The target is an N-acetyltransferase domain-containing protein from Bacillota.

Target sequence: MIYYNSGNLIIRSMLKSDIEEFVKGFSEQGWHKSQEQFTNYYNEQESSERLVIIAEINGNVAGYVTLLPFAKVGPFANKNIPEVVDFNVLIKYQRKGIGNKIMDTVENLAKGKSEHISLAVGLHSGYGSAQRMYVKRGYVPDGSGVWYKEKQLQPYSTCENDDDLILYLLKSF

Starting minibinder: NDDDDFNSFAGSIPINPEEDEILNEILDILAEIDSDSDDPEIKLLAAQIMYALLQMFGGDDGGEYTRDEDKDSTPPPFFQ

This is the structural model for those sequences.
């Protein structure tokens, strides 16, 4: 499925060939993303369990996002609220508006099926740009505070300031 | 047409529009070096330099991340 086409930028559903292209793209920037993860995304797309949105620039994979039709964990579990999961843009394609175009696409798909869309964002400074993007797009904290490793973190507790320390946000259409 | 995501905010160090334009030119050159090279070490070095610049001056840089269901998956390592 093609969701957007401006000639050089295409936003589309996942192809089987994207599995190898993203593994290569992440490896070239020194990051680990497993082939199994992308294979699971493709199979889940084909079984309608997940939407997978790919950004392609001049025939090259540039970024992606997935959308769960219903959040499986966190404060939105069992509330029929879609969740944006695993949103990435390869380093060499950043600062070109691709991330915002991906988010425009996934939000439009969710808007057709729900009054809400949700996500979780990391709290450390490596997520600073993502935090700003989501606030500018109208995402707001749900009020449950921070979560660590899929559990709500108690006030005054300690934990590692790692990628598993997250804040859930909600946008209403 | 205002499709430019990069000029609204600088996260770590404030930059003016002229500095932002120079940053984008440098990032474009590094991305070209990455794309044109067949050497994995050159590609990695270009990515490391781009990442360092994005962390230093980046603002709304598009390196967005949400939670990941794959426990073995890691965000990019910081290369300085």
């Amino acid at each position: 499925m093609i969701y957007y086409n401006s000639g050089n930028l295409i936003i589309r559903s996942m192809l089987k060939s994207d599995i190898e292209e993203f593994v290569k793209g992440f490896s070239e920037q020194g990051w680990h993303k497993s082939q199994e993860q992308f294979t699971n995304y493709y199979n889940e797309q084909e079984s309608s369990e997940r939407l997978v949105i790919i950004a392609e620039i001049n025939g090259n994979v540039a970024g992606y996002v997935t959308l769960l039709p219903f959040a499986k964990v966190g404060p939105f579990a069992n509330k029929n609220i879609p969740e944006v999961v695993d949103f990435n843009v390869l380093i060499k394609y950043q600062r070109k508006g691709i991330g915002n175009k991906i988010m425009d696409t996934v939000e439009n798909l969710a808007k057709g099926k729900s009054e809400h869309i949700s996500l979780a964002v990391g709290l450390h400074s490596g997520y600073g740009s993502a935090q700003r993007m989501y606030v500018k797009r109208g995402y707001v904290p749900d009020g449950s505070g921070v979560w660590y490793k899929e559990k709500q973190l108690q006030p005054y507790s300690t934990c590692e300031n790692d990628d598993d320390l997250i804040l859930y946000l909600l946008k209403s259409f | 047409n205002d499709d430019d995501d990069f000029n609204s905010f600088a996260g770590s160090i404030p930059i003016n529009p002229e500095e932002d334009e120079i940053l984008n030119e440098i990032l474009d050159i590094l991305a070209e070096i990455d794309s044109d090279s067949d050497d994995p070490e050159i590609k990695l070095l270009a990515a490391q330099i781009m990442y360092a610049l994005l962390q230093m001056f980046g603002g709304d840089d598009g390196g967005e991340y949400t939670r990941d269901e794959d426990k073995d998956s890691t965000p990019p390592p910081f290369f300085q």

Every structure and binding effect described here was predicted by computation, not measured.

The bottom line on E64Q+P75K was improved predicted binding, which made this variant the reference. In the binder's long loop, Glu64 had rested against target Phe87 and Met133, whereas Gln64 met Trp31 and hydrogen-bonded to Tyr127. Binder Pro75 had only grazed the target, but Lys75 lay against its Trp31, hydrogen-bonded to Tyr127 and formed a salt bridge with Asp163. Either replacement could have supplied the gain.

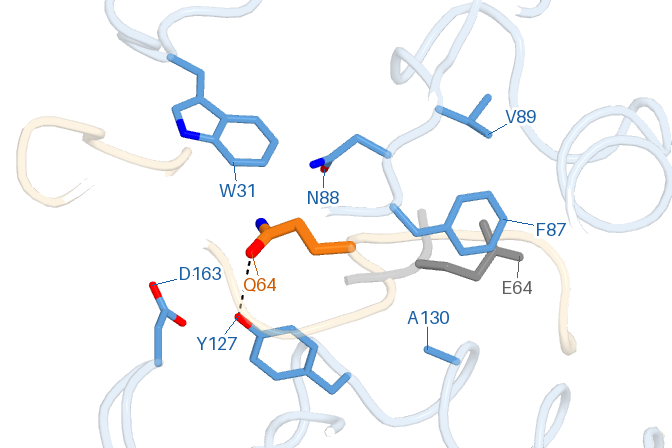
E64Q near target Trp31, Phe87 and Tyr127, with the old side chain gray, the new one orange and target residues blue. The close-ups each come from a single predicted structure, whose polar contacts are dashed; some don't hold up in repeat predictions, and the text doesn't count them.

With K43E, the binder was predicted to hold the target less avidly. Lys43, in the binder's second helix, had lain against target Glu28. Glutamate put a negative charge beside that acid, so repulsion was the likely cause, and the lysine stayed.

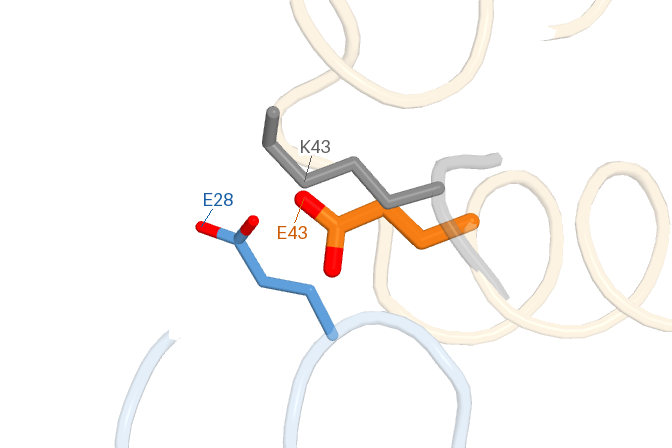
K43E beside target Glu28.

The binder bearing Y51R+T74I performed about like the reference in the predictions and was not kept. Arg51, in the second helix, leaned on target Ile91 as the tyrosine had. In the binder's loop, Ile74 lost the threonine's other hydrogen bonds but kept the one between its backbone and that of target His32. Both sites seemed tolerant, although opposing effects could have cancelled.

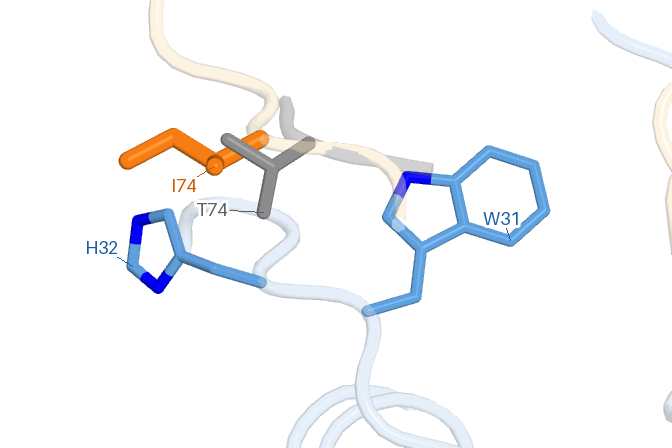
T74I beside target Trp31 and His32.

For R67I+D70K, the verdict was poorer predicted binding. Binder Arg67 had formed a salt bridge with target Glu83 and backbone hydrogen bonds with the strand residues Asp86 and Ala120. Binder Asp70 had hydrogen-bonded to target Ser34. Neither new residue found a lasting partner, suggesting that this stretch of loop had lost its anchors.

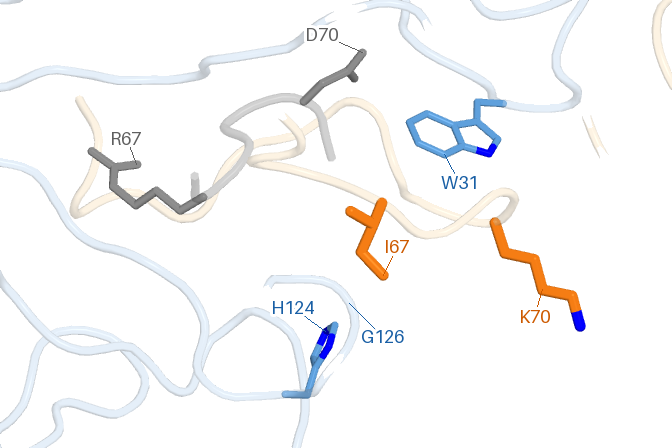
R67I+D70K with target Trp31, His124 and Gly126, the old binder laid onto the new pose.

With D34Q+Q55K, the binder was expected to bind more avidly, and both replacements were carried forward. Asp34, in the first helix, had paired with target Lys92 but also sat near the negative Glu28. Neutral Gln34 still touched that lysine, plausibly trading a salt bridge for relief from repulsion. Position 55, in the second helix, hardly reached the target before or after, though a contribution from it could not be excluded.

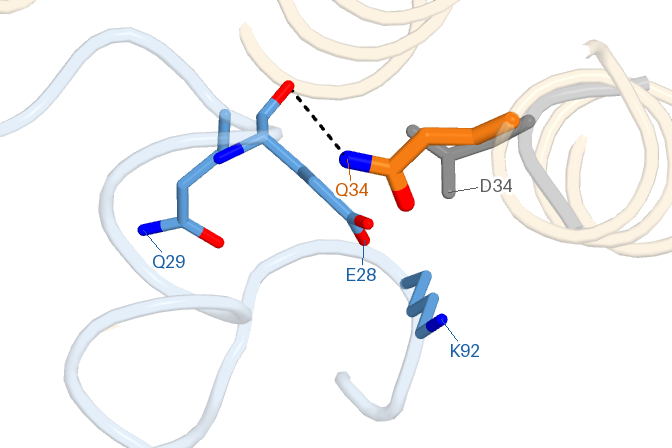
D34Q among target Glu28, Gln29 and Lys92.

The variant bearing Y65W+R67F fell far below the reference in the predictions. Binder Tyr65 had nestled against target Trp31, Asn88 and Tyr127 and made a backbone hydrogen bond with Phe87, while binder Arg67 held its salt bridge and strand contacts. The variant could not be placed reliably on the target, so its contacts were unknown. The bulky rings may have fitted poorly where the loop ran close to the strands.

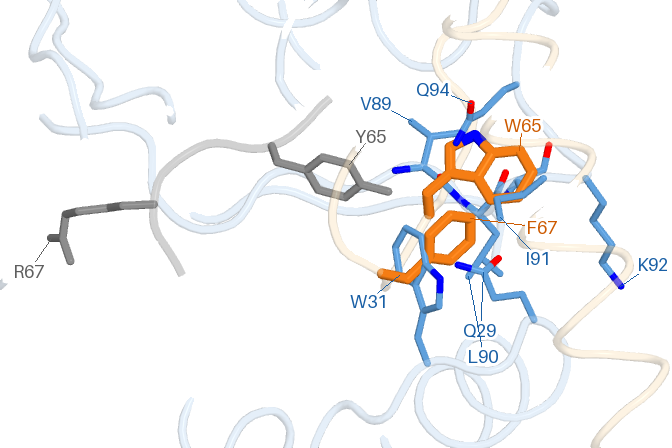
Y65W+R67F laid onto the earlier design's pose, with target Trp31, Val89, Ile91 and Gln94.

The upshot of F79L was essentially unchanged predicted binding, so the reference stood. Near the binder's C-terminus, Phe79 had made no persistent contact, while Leu79 settled against target Trp31. An extra hydrophobic contact did not by itself make a better design.

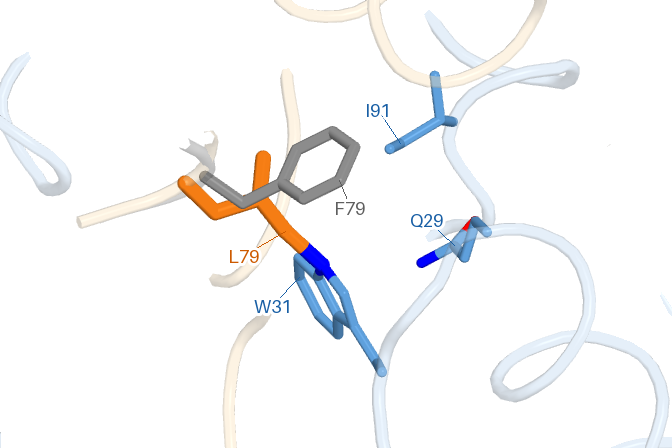
F79L near target Gln29, Trp31 and Ile91.

With A10Q+K75L, the modelled grip on the target weakened. Ala10, in the binder's N-terminal loop, had touched target Arg132, and glutamine lost that contact. Binder Lys75 had lain along target Trp31, which leucine only brushed. Lysine's long, flexible chain may have suited that ring better than a branched one, but the two losses could not be separated.

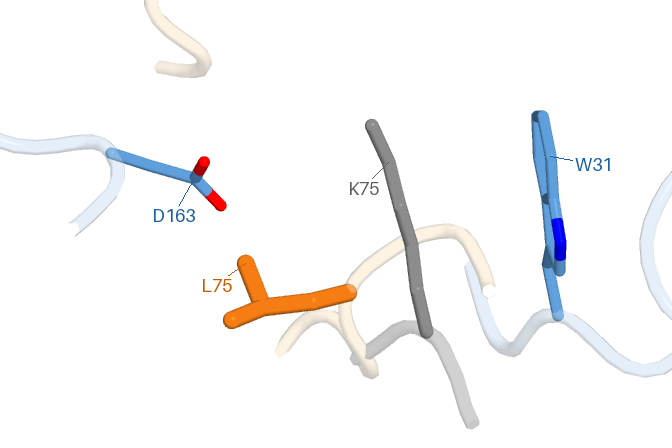
K75L beside target Trp31 and Asp163.

The binder bearing N24Q+D70L was computed to underperform the reference. Gln24, in the first helix, preserved the hydrogen bond to target Arg95. Binder Leu70 still touched target Gln37 but could not reproduce the aspartate's hydrogen bonds to the side chain and backbone of Ser34. Binder residues 65 and 67 also lost backbone bonds to the target strand. This pointed to position 70, without isolating it.

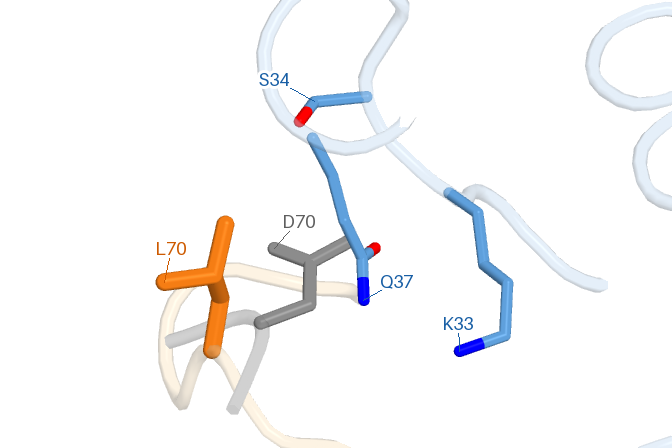
D70L among target Lys33, Ser34 and Gln37.

The bottom line on D61Y+T66F was poorer predicted binding. Both original loop residues had hydrogen-bonded to the target's backbone, Asp61 at Lys96 and Gly97, and Thr66 at Asp86 and Phe87. The new rings instead met target Ser129 and Lys33, respectively, as the binder shifted and lost backbone pairing at its residues 65 and 67. Small polar side chains probably fitted where aromatic ones could not.

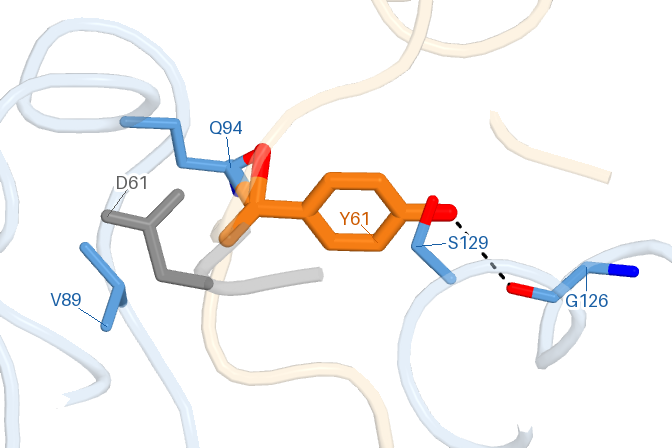
D61Y with target Val89, Gln94, Gly126 and Ser129, the old binder laid onto the new pose.

With F6S+L54K, the binder was expected to bind less avidly. Phe6, near its N-terminus, had covered target Val135 and Lys136, whereas serine merely skimmed Arg132. In the second helix, Leu54 had rested on target Gln94 and Arg95; lysine touched Ile91 and hydrogen-bonded to Gln94. The new bond apparently did not repay the loss of nonpolar contact at one or both sites.

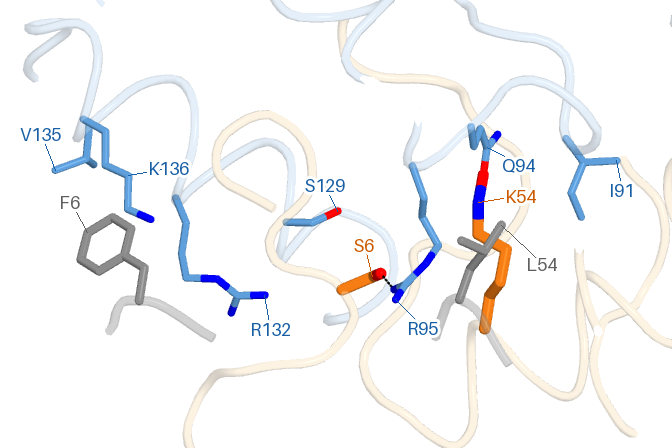
F6S+L54K with target Ile91, Gln94, Arg95, Arg132, Val135 and Lys136.

The binder bearing G62V outperformed the reference by a wide predicted margin and took its place. Valine kept the glycine's backbone hydrogen bond to target Ser129 and added a side chain against Arg95. Nearby, binder Asp61 gained a hydrogen bond to the backbone of target Ile98, and binder Gln64 bonded to Gly126 and Tyr127, although binder Tyr65 and Arg67 gave up some contacts. Besides filling space, the branched residue may have restricted a flexible loop to a useful shape.

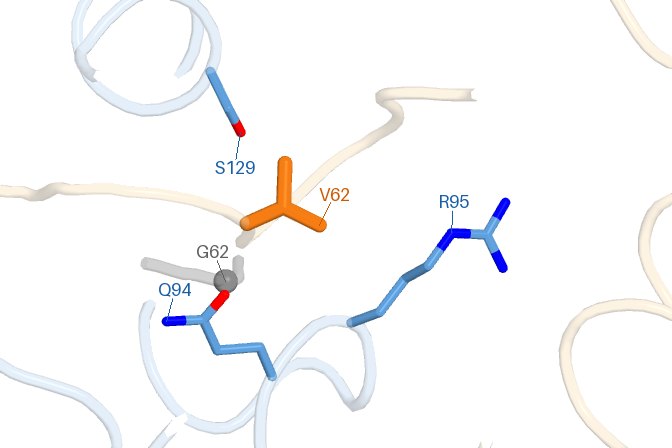
G62V among target Gln94, Arg95 and Ser129.

For T74K+F79L, the result was improved predicted binding, and both replacements entered the reference. Binder Lys74 retained the backbone bond to target His32. Binder Phe79 had by now been touching target Gln29, Trp31 and Ile91, of which leucine kept only Trp31. These local contacts did not explain the gain. Since F79L alone had been neutral in an earlier background, the lysine or the combination may have mattered.

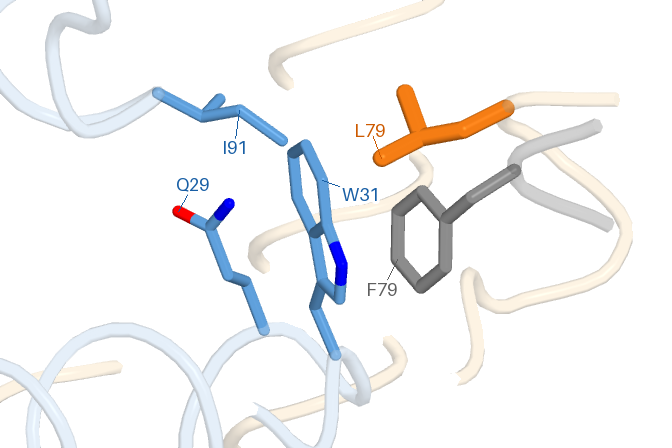
F79L with target Gln29, Trp31 and Ile91.

With N24E, the binder was predicted to bind much as before, and Asn24 stayed. The asparagine had hydrogen-bonded to target Arg95, while glutamate found no regular partner despite its complementary charge. That hydrogen bond therefore appeared dispensable.

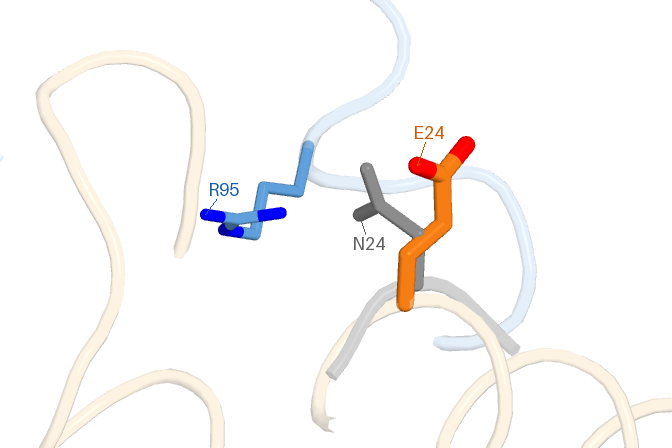
N24E near target Arg95.

The variant bearing L44Q+F78Y roughly matched the reference in the predictions and was set aside. Leu44, in the second helix, had scarcely met the target, whereas glutamine lay against its Gln29 and Gly30 and made a backbone bond with Glu28. Binder Tyr78 kept the phenylalanine's contact with target Ile91 and hydrogen-bonded to the backbone of Gln29. The new polar contacts may only have offset the cost of displacing water.

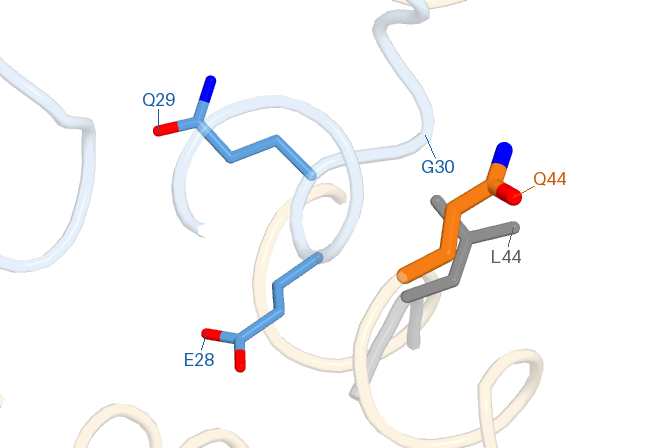
L44Q beside target Glu28, Gln29 and Gly30.

The verdict on D60S+V62S was far poorer predicted binding. Binder Asp60 had formed salt bridges with target Arg132 and Lys136, and binder Val62 had pressed against Arg95. Both serines made only glancing contacts. Between them, binder Asp61 lost its bonds to the backbone of target Arg95 and Ile98, suggesting that the whole segment had become unseated.

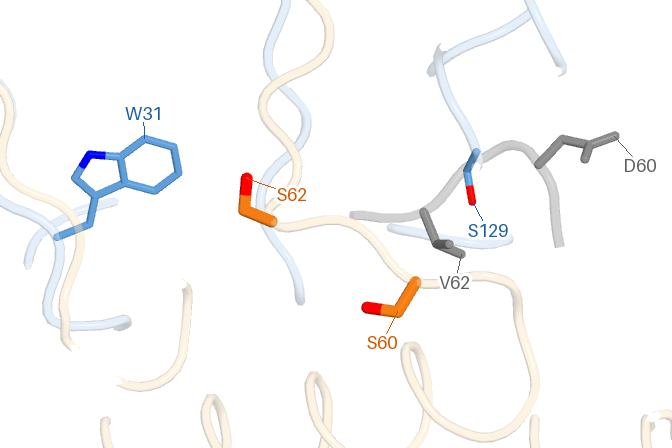
D60S+V62S with target Trp31 and Ser129, the old binder laid onto the new pose.

With D28L+D60S, the binder was expected to bind about as before, and neither replacement was kept. Leu28, in the first helix, gave up the salt bridge to target Lys96, and binder Ser60 again lacked those to Arg132 and Lys136. Such surface charge pairs often add little because water competes for them. The tolerance of D60S here suggested that the preceding large loss came from V62S, alone or together with D60S.

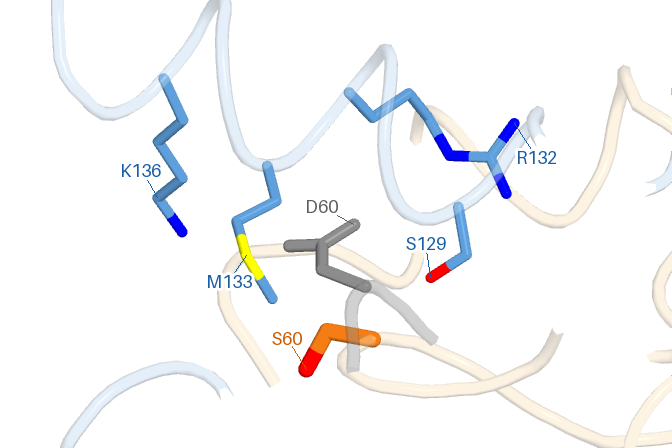
D60S near target Ser129, Arg132, Met133 and Lys136.

The best design overall carried D34Q+Q55K+G62V+E64Q+T74K+P75K+F79L. It was predicted to bind far better than the starting design, and its interface was modelled with confidence.

Final sequence: NDDDDFNSFAGSIPINPEEDEILNEILDILAEIQSDSDDPEIKLLAAQIMYALLKMFGGDDVGQYTRDEDKDSKKPPFLQ

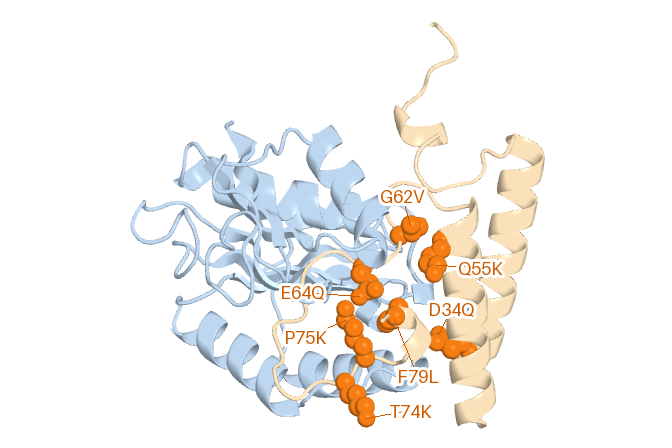
The final complex, with the target pale blue, the binder pale orange and side chains that differ from the start shown as orange spheres.

The predictions favored a binder whose long loop followed the target closely. The clearest preference was at binder position 62, for a compact hydrophobic valine against target Arg95. Paired replacements also supported small hydrogen-bonding residues at binder positions 61, 66 and 70, facing the target's backbone and Ser34, along with Tyr65 and Arg67. That arginine ended up paired with target Asp164. Binder Gln64 and Lys75, introduced together, appeared to suit the patch formed by target Trp31, Tyr127 and Asp163.

Along the binder's helices, the predictions favored lysine at 43 and, less certainly, a neutral residue at 34, both near target Glu28, with leucine at 54 against target Gln94 and Arg95. Binder positions 24, 28, 44, 51, 60 and 78 appeared more forgiving. The changes to avoid, by these predictions, were placing an acid beside target Glu28, putting bulky or hydrophobic groups in place of the loop's polar anchors, and trading nonpolar contacts, especially that of Val62, for polar ones.